A helical minibinder against the Brettanomyces protein DEKNAAC102213

Target sequence, possibly one domain of the protein: MPRIATDNLTVNNLGIFNKITAPKEYSEKFIKECQESGDLCQYGYFEEVPVGVVVSKSFVPKNAKSPLGLAVVVLRVLEAYSKKFGLEDALLEYIEKLAVEKKHLHRVFLVLDKTDEWLIGHFKERGYEEGDVEGLEEGSEEGKVVLKRDLAN

Starting binder sequence: SRISRHEALPEFLLRYRNRPRLREVVRRRLLELVASGSEEELTEEEVEEERREMFREAAEIEEQ

Predicted starting complex, target first:
Amino acid sequence: MPRIATDNLTVNNLGIFNKITAPKEYSEKFIKECQESGDLCQYGYFEEVPVGVVVSKSFVPKNAKSPLGLAVVVLRVLEAYSKKFGLEDALLEYIEKLAVEKKHLHRVFLVLDKTDEWLIGHFKERGYEEGDVEGLEEGSEEGKVVLKRDLAN
Amino acid sequence: SRISRHEALPEFLLRYRNRPRLREVVRRRLLELVASGSEEELTEEEVEEERREMFREAAEIEEQ
């Protein structure tokens, strides 16, 4: 079994972000904000080599006074490492534990590309359900679907 | 036939679990591959050549 781990972005490893998410490219500003968000963003490592990334943020619904949950707005793993080493699960499990254990939030939202049928099906089997989420701008973009899951205690 | 370097280098990491210096060389090359964004494909001969180069590098590290 290969060793899989997650860790925060650092100022010294930001250049790899767009290599992992290719062909999608994110601005330097967005990537820097991800690094500054600390534990909300993680690289996923295959044998200590970064090959995946997850970006989450707090989601505050319209007219709410506090966050409802964490929204995962980027979840990418390089194709050669995707779907076979559990990297997607490790990245999402990290965010779910972060939500419950450190942020005391009990819902996670996933914003996925509608065309990523395998990943959508995979996380539906994990307990995520499709649902409209008003106010989550990334989920309102063309070609996106939002999945959500309530996390128990 | 040809295989991706993204398939060859991970296989070396899994094959050589008990060879820490060799694993460090392979890991470094894999990191460089990821950082470059390259989609290199290699013949079996080229894979074997890269394997020999990595063994040579690991041996040089041991001698330092």

The site on the target combined nonpolar and aromatic side chains, including Phe46, Val49, Pro50, Leu78 and Tyr81, with an acidic loop carrying Glu47 and Glu48. The binder's first helix set His6, Pro10, Leu13 and Leu14 against the target. Its second presented Arg23 and Arg27 to the acidic loop, followed by the nonpolar Leu30, Leu31 and Val34.

All complexes described here were modeled, and all binding outcomes are predictions rather than measurements. Each design was made by editing the template, the best binder up to that point, and was compared with it.

The first design carried Leu30→Val, at a second-helix position that rested against the target's Val49. By the model, it was much less likely to bind. No reliable placement emerged for the complex. Valine is shorter than leucine and less comfortable in a helix, so lost reach or a weakened helix may have been responsible.

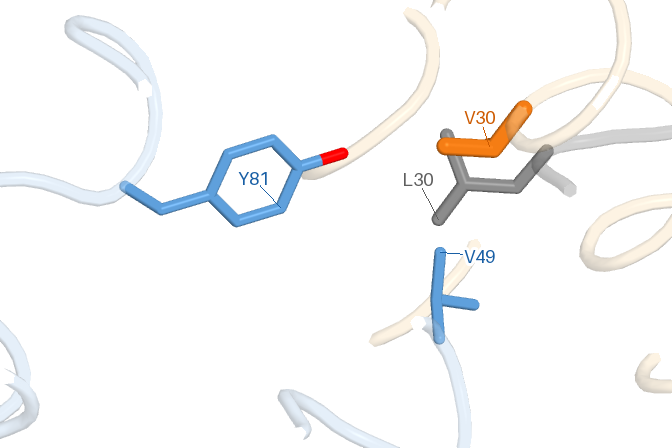
Leu30→Val near target Val49 and Tyr81, with the old side chain in gray, the new one in orange and target residues in blue. Dashes in these pictures mark polar contacts in a single prediction; the text counts only contacts that most of the models share.

Leu14→Ile altered a first-helix residue that touched the target's Pro2. The model judged this design less likely to bind. Ile14 met target Phe85 instead, and binder Leu13 and Leu30 gained contact with target Phe46, but binder Arg17 lost its bonds to target Glu47 and the Met1 backbone. Moving the branch point of the side chain may have shifted the helix at the expense of polar contacts.

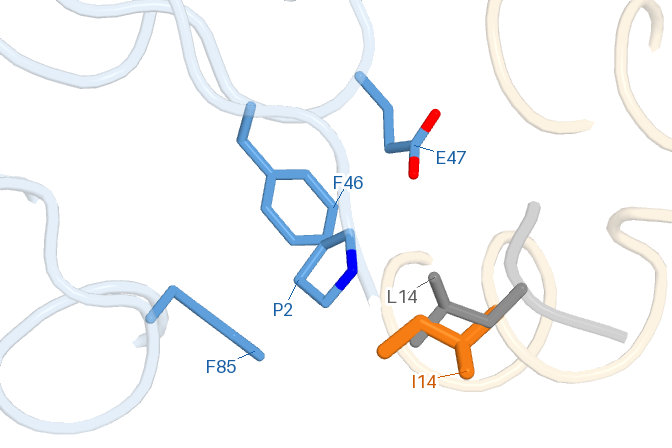
Leu14→Ile with target Pro2, Phe46, Glu47 and Phe85.

In the second helix, Ala35→Gly removed a methyl group that only grazed the target's Ile16 and Lys19. Binding became far less likely in the model. Glycine grazed the same residues, while the binder's distant Arg17 and Arg27 lost contacts. Because glycine makes a backbone more flexible, a loosened helix end is a plausible cause.

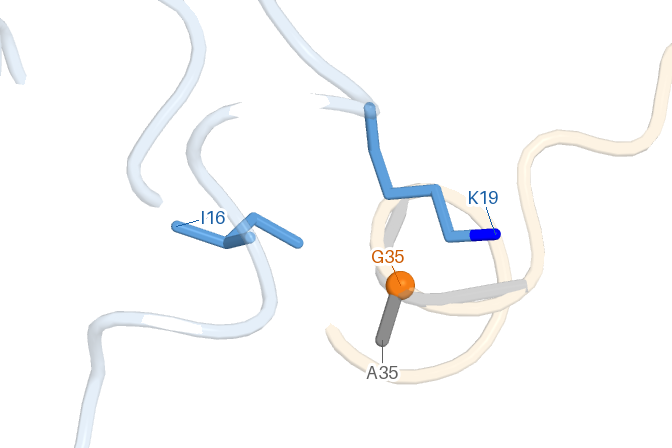
Ala35→Gly beside target Ile16 and Lys19.

The next design combined Arg23→Met, Arg27→Asn and Val34→Ile. The arginines had formed salt bridges with target Glu47 and Glu48, respectively, and the valine had touched target Ile16 and Leu78. The model rated it much less likely to bind and could not place it with confidence. Removing positive charge opposite the acidic loop was a likely cost, although the edits could not be judged separately.

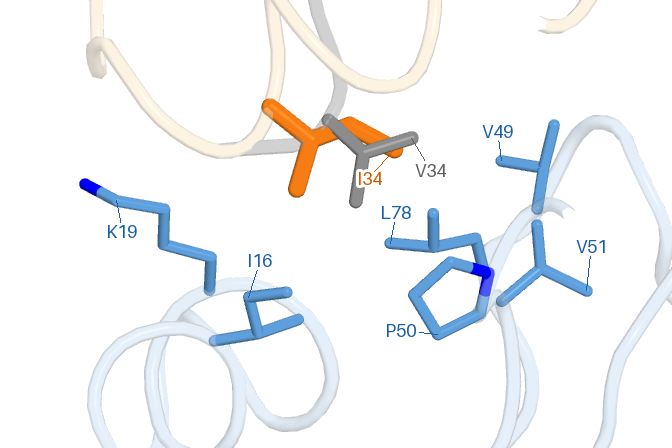
Val34→Ile among target Ile16, Lys19, Val49, Pro50, Val51 and Leu78.

His6→Leu replaced a first-helix ring that lay against the target's Ala80 and Tyr81 and hydrogen-bonded to the tyrosine. This design was far less likely to bind, by the model. Leucine only brushed those residues, and the salt bridge from binder Arg17 to target Glu47 disappeared. Histidine probably suited the spot because it offered a flat surface and a hydrogen bond together.

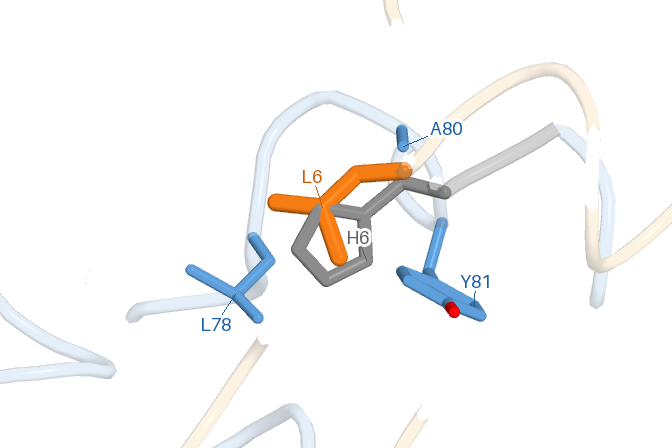
His6→Leu near target Leu78, Ala80 and Tyr81.

Glu63→Arg reversed a charge in the third helix, at a position with no lasting target contact. The model found the design more likely to bind, and it became the template. Arg63 also stayed clear of the target. Elsewhere, binder Leu14 gained contact with target Phe46, and the salt bridge to target Glu48 passed from binder Arg27 to Arg23. The cause was presumably indirect, perhaps a less negative binder facing the acidic loop.

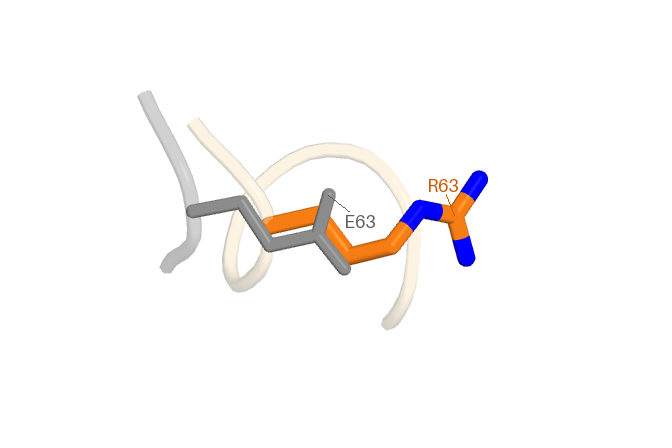
Glu63→Arg, with no target residue close enough to be drawn.

Ala35→Glu put a longer, charged side chain where alanine had skimmed target Ile16 and Lys19. By the model, the design was about as likely to bind as the template, which was retained. Glu35 made fuller contact with Ile16, to no evident benefit. Alanine and glutamate both favor helices and glycine does not, suggesting that this position mattered mainly for helix stability.

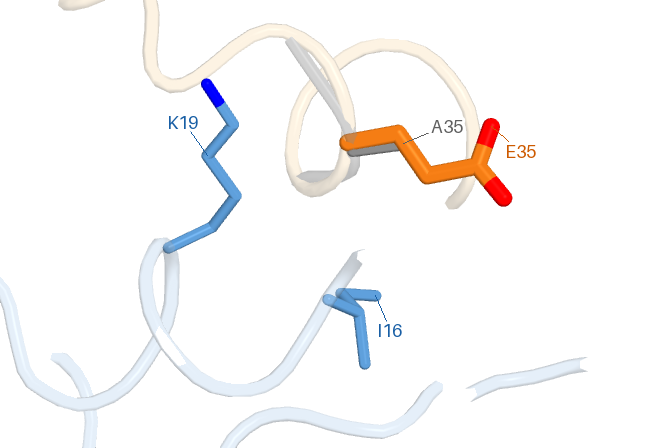
Ala35→Glu beside target Ile16 and Lys19.

Leu31→Ile changed the second-helix residue that sat against the target's Pro50. The modeled likelihood of binding fell. Ile31 leaned on target Val49, and binder Arg27 gained a hydrogen bond to the backbone of target Glu48. These contacts did not explain the decline, though a branch next to the backbone may have fitted the helix less well.

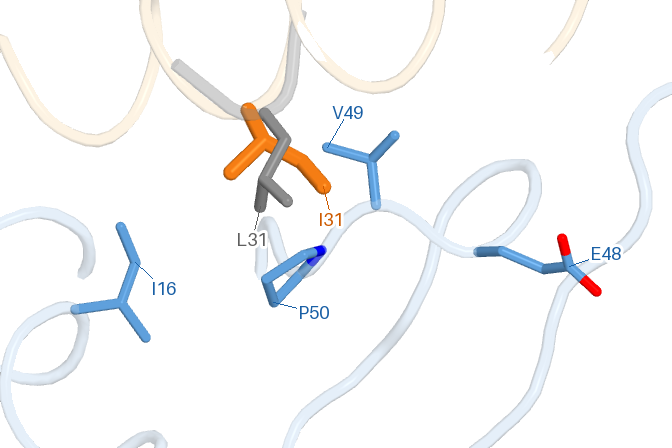
Leu31→Ile with target Ile16, Glu48, Val49 and Pro50.

His6→Asp placed a short acid where histidine had touched target Ala80 and hydrogen-bonded to target Tyr81. The model made this design much less likely to bind, and gave it no dependable position on the target. Aspartate is polar and leucine nonpolar, but neither has a ring or can donate a side-chain hydrogen bond, which supported the idea that histidine's particular chemistry mattered.

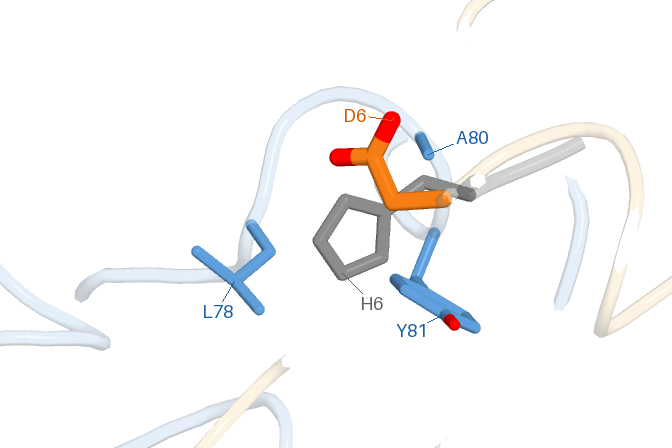
His6→Asp near target Leu78, Ala80 and Tyr81.

Another design brought together Pro10→His, Arg23→Tyr and Arg27→Tyr. The proline had contacted target Phe46 and Tyr81, Arg23 had paired with target Glu47 and Glu48, and Arg27 had lain against target Val49. Binding was far less likely, by the model, and the binder sat differently. His10 now met target Glu48 and Val49, Tyr23 met target Asn13 and Ile16, and Tyr27 reached target Ile16, Lys19 and Pro50. The arginines may have been holding the original orientation, but no edit was tested alone.

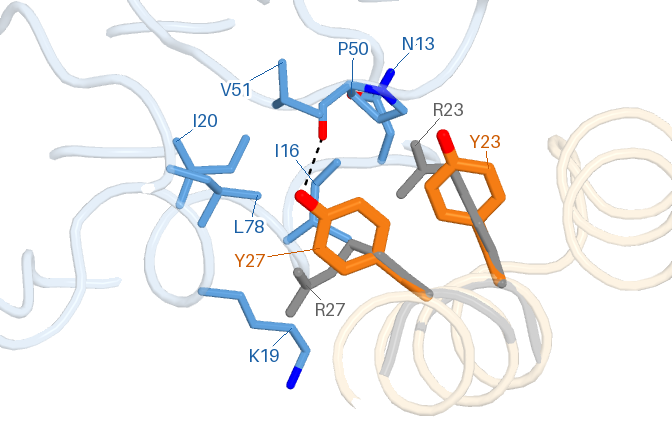
Arg27→Tyr and Arg23→Tyr, with the old binder laid onto the new pose, near target Asn13, Ile16, Lys19, Ile20, Pro50, Val51 and Leu78.

Arg23→Lys, Leu31→Met and Val34→Leu were then made together. The original residues had engaged the target's acidic loop, Pro50, and Ile16 with Leu78, respectively. In the model this design was much less likely to bind, and its placement was uncertain. Each edit kept the charge or nonpolar character of its position, so side-chain shape apparently mattered in at least one of them.

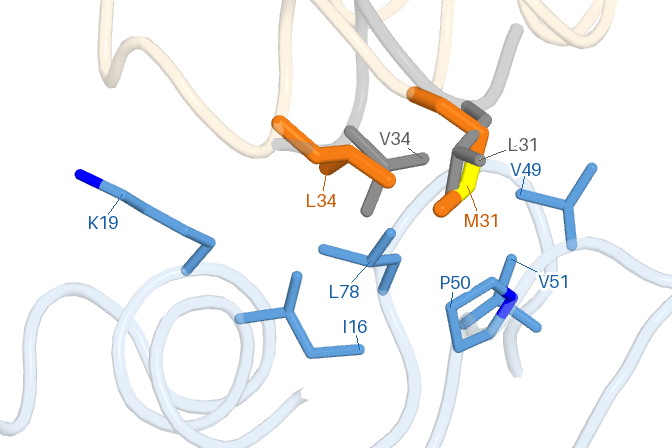
Val34→Leu and Leu31→Met among target Ile16, Lys19, Val49, Pro50, Val51 and Leu78.

Pro10→Ile edited the first helix where it met the target's Phe46 and Tyr81. This design was more likely to bind, by the model, and took over as the template. Ile10 kept those partners and added target Ala80 and Phe85, although binder Leu14 and Arg23 gave up some contacts. The larger nonpolar side chain probably filled this aromatic patch better, and replacing proline also restored a backbone NH that could steady the helix.

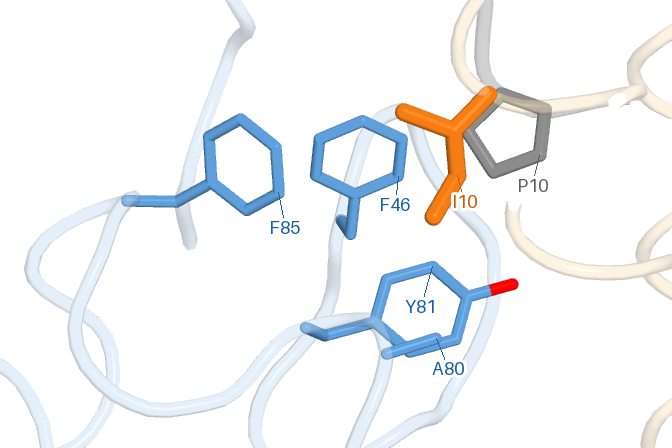
Pro10→Ile with target Phe46, Ala80, Tyr81 and Phe85.

The following design contained Leu14→Asn, Arg23→Asn and Val34→Leu. Leu14 had touched target Pro2, Arg23 had paired with target Glu47, and Val34 had nestled among target Ile16, Val49 and Leu78. The model considered binding far less likely and settled on no trustworthy arrangement. Loss of a nonpolar contact, loss of a salt bridge and crowding at position 34 could each have contributed.

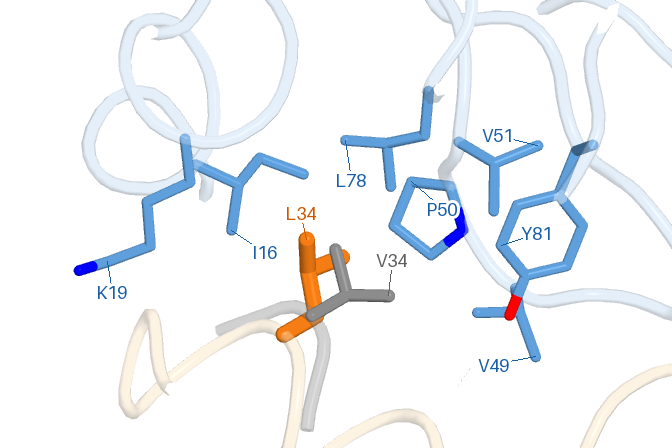
Val34→Leu among target Ile16, Lys19, Val49, Pro50, Val51, Leu78 and Tyr81.

Gly37→Thr added a side chain in the loop after the second helix, where glycine lightly touched the target's Lys19. The design was much less likely to bind in the model. Thr37 pressed against Lys19, and the backbone of binder Ala35 gained a hydrogen bond to it, so the contacts gave no explanation. Glycine often ends a helix with backbone angles that other residues adopt poorly, and it may have done so here.

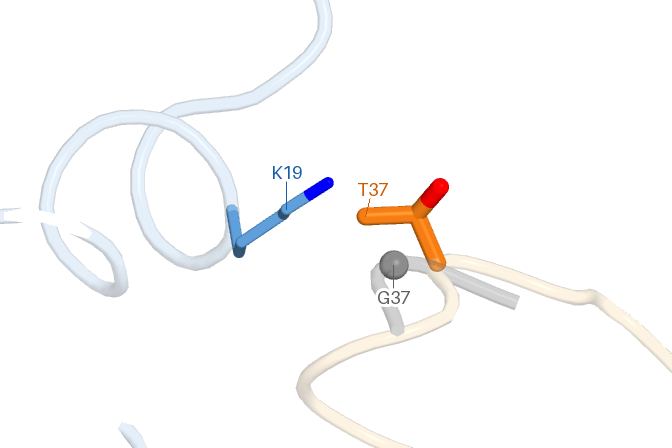
Gly37→Thr beside target Lys19.

Glu24→Gln, Val26→Ala and Ser36→Leu all fell in the second helix. Glu24 and Val26 had no persistent target contact, and Ser36 only skimmed target Lys19. By the model, the combination was more likely to bind, and it became the template. The new residues were no more engaged than the old, while binder Leu31 gained contact with target Val49 and binder Val34 drew away from target Ile16. A steadier helix or reduced negative charge might account for the gain, which could not be assigned to any one edit.

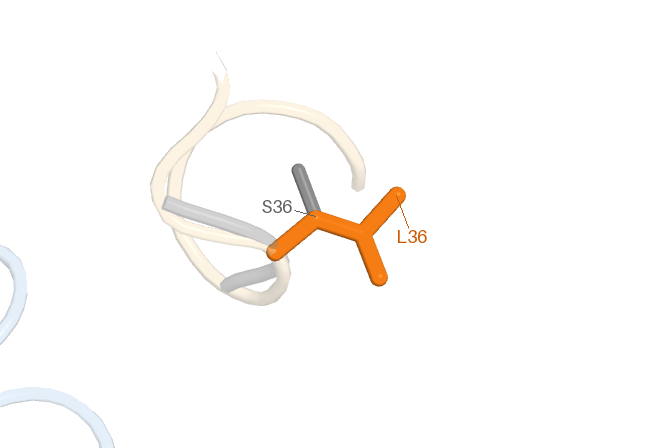
Ser36→Leu, with no target residue close enough to be drawn.

Leu13→Ala shortened a first-helix side chain that lay along the target's Glu47. Binding became less likely, by the model. Alanine just reached target Phe46, and binder Arg23 lost its salt bridge to Glu47, although binder Leu30 and Val34 gained nonpolar contacts. The leucine may have helped hold the glutamate in position for the arginine.

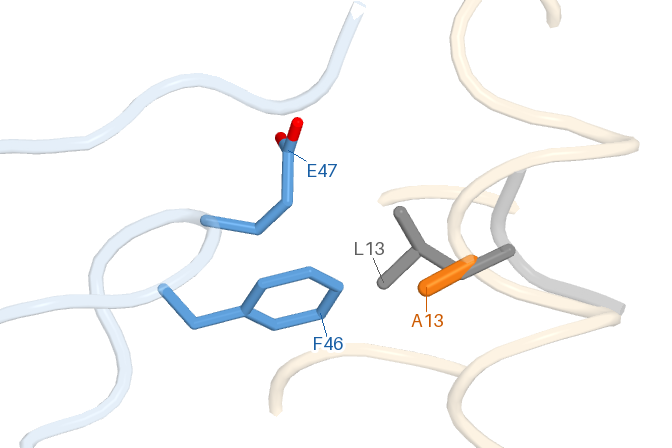
Leu13→Ala with target Phe46 and Glu47.

Leu14→Ile, Val34→His and Leu36→Ser were combined next. Leu14 had contacted target Pro2, Phe46 and Phe85, Val34 had loosely bordered the patch around target Val49 and Leu78, and Leu36 had brushed target Lys19. The model rated this design far less likely to bind. Ile14 lost Pro2, Ser36 made no lasting contact, and His34 touched Leu78 and hydrogen-bonded to target Tyr81. Binder His6 lost its own bond to Tyr81, and binder Arg23 and Arg27 lost their salt bridges, though Arg17 gained one. The histidines may have competed, but Leu14→Ile had already been unfavorable alone in an earlier template.

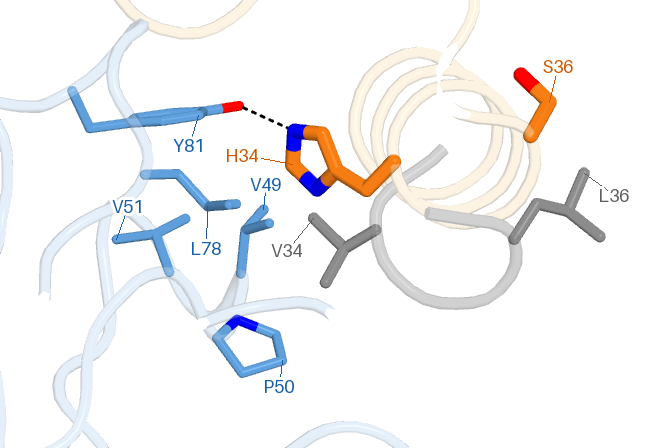
Val34→His and Leu36→Ser near target Val49, Pro50, Val51, Leu78 and Tyr81.

Gly37→Tyr put an aromatic ring at the loop position that grazed target Lys19. This design was much less likely to bind, by the model. Tyr37 found no stable partner, while binder Val34 regained target Ile16. Threonine had touched the target and tyrosine had not, yet both fared poorly, which pointed to a need for glycine's backbone freedom.

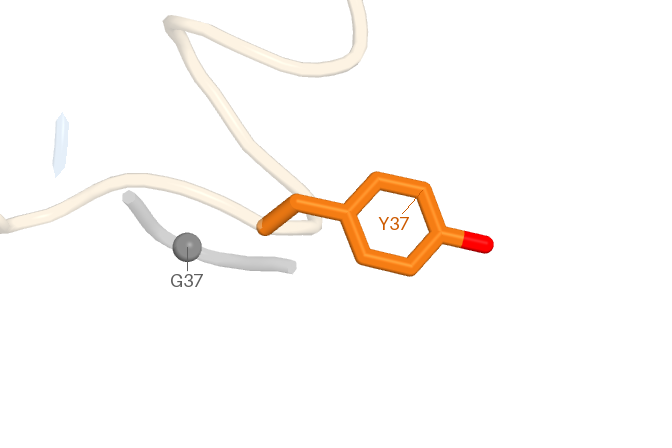
Gly37→Tyr, with the old binder laid onto the new pose and no target residue close enough to be drawn.

The best design overall carried Pro10→Ile, Glu24→Gln, Val26→Ala, Ser36→Leu and Glu63→Arg. By the model, it was far more likely to bind than the starting binder, and its interface was predicted with confidence.

Final binder sequence: SRISRHEALIEFLLRYRNRPRLRQVARRRLLELVALGSEEELTEEEVEEERREMFREAAEIERQ

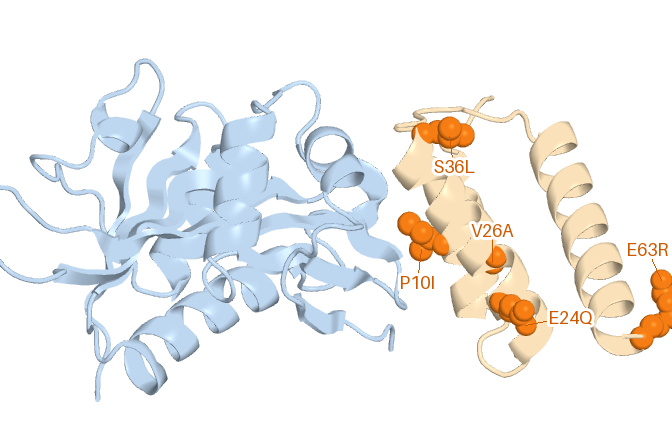
The whole final complex, with the target in pale blue, the binder in pale orange and side chains that differ from the start as orange spheres.

The predictions favored a first helix that covered the target's aromatic patch, with histidine at binder position 6 bonding to target Tyr81, isoleucine at 10 among target Phe46, Ala80, Tyr81 and Phe85, and leucines at 13 and 14 beside target Glu47 and Pro2. In the second helix they favored leucines at 30 and 31 against target Val49, and arginines at 23 and 27 facing target Glu47 and Glu48, despite the like charge of target Arg3 nearby. The case for those arginines, and for keeping valine at 34, rested on combined edits only.

The predictions also favored a helix-forming residue at binder position 35, glycine at 37 and, more tentatively, less negative charge away from the interface. They disfavored replacing His6, shortening Leu13, exchanging the leucines at 14, 30 or 31 for side chains branched next to the backbone, and gaining a contact at the cost of the glycine that ended the second helix.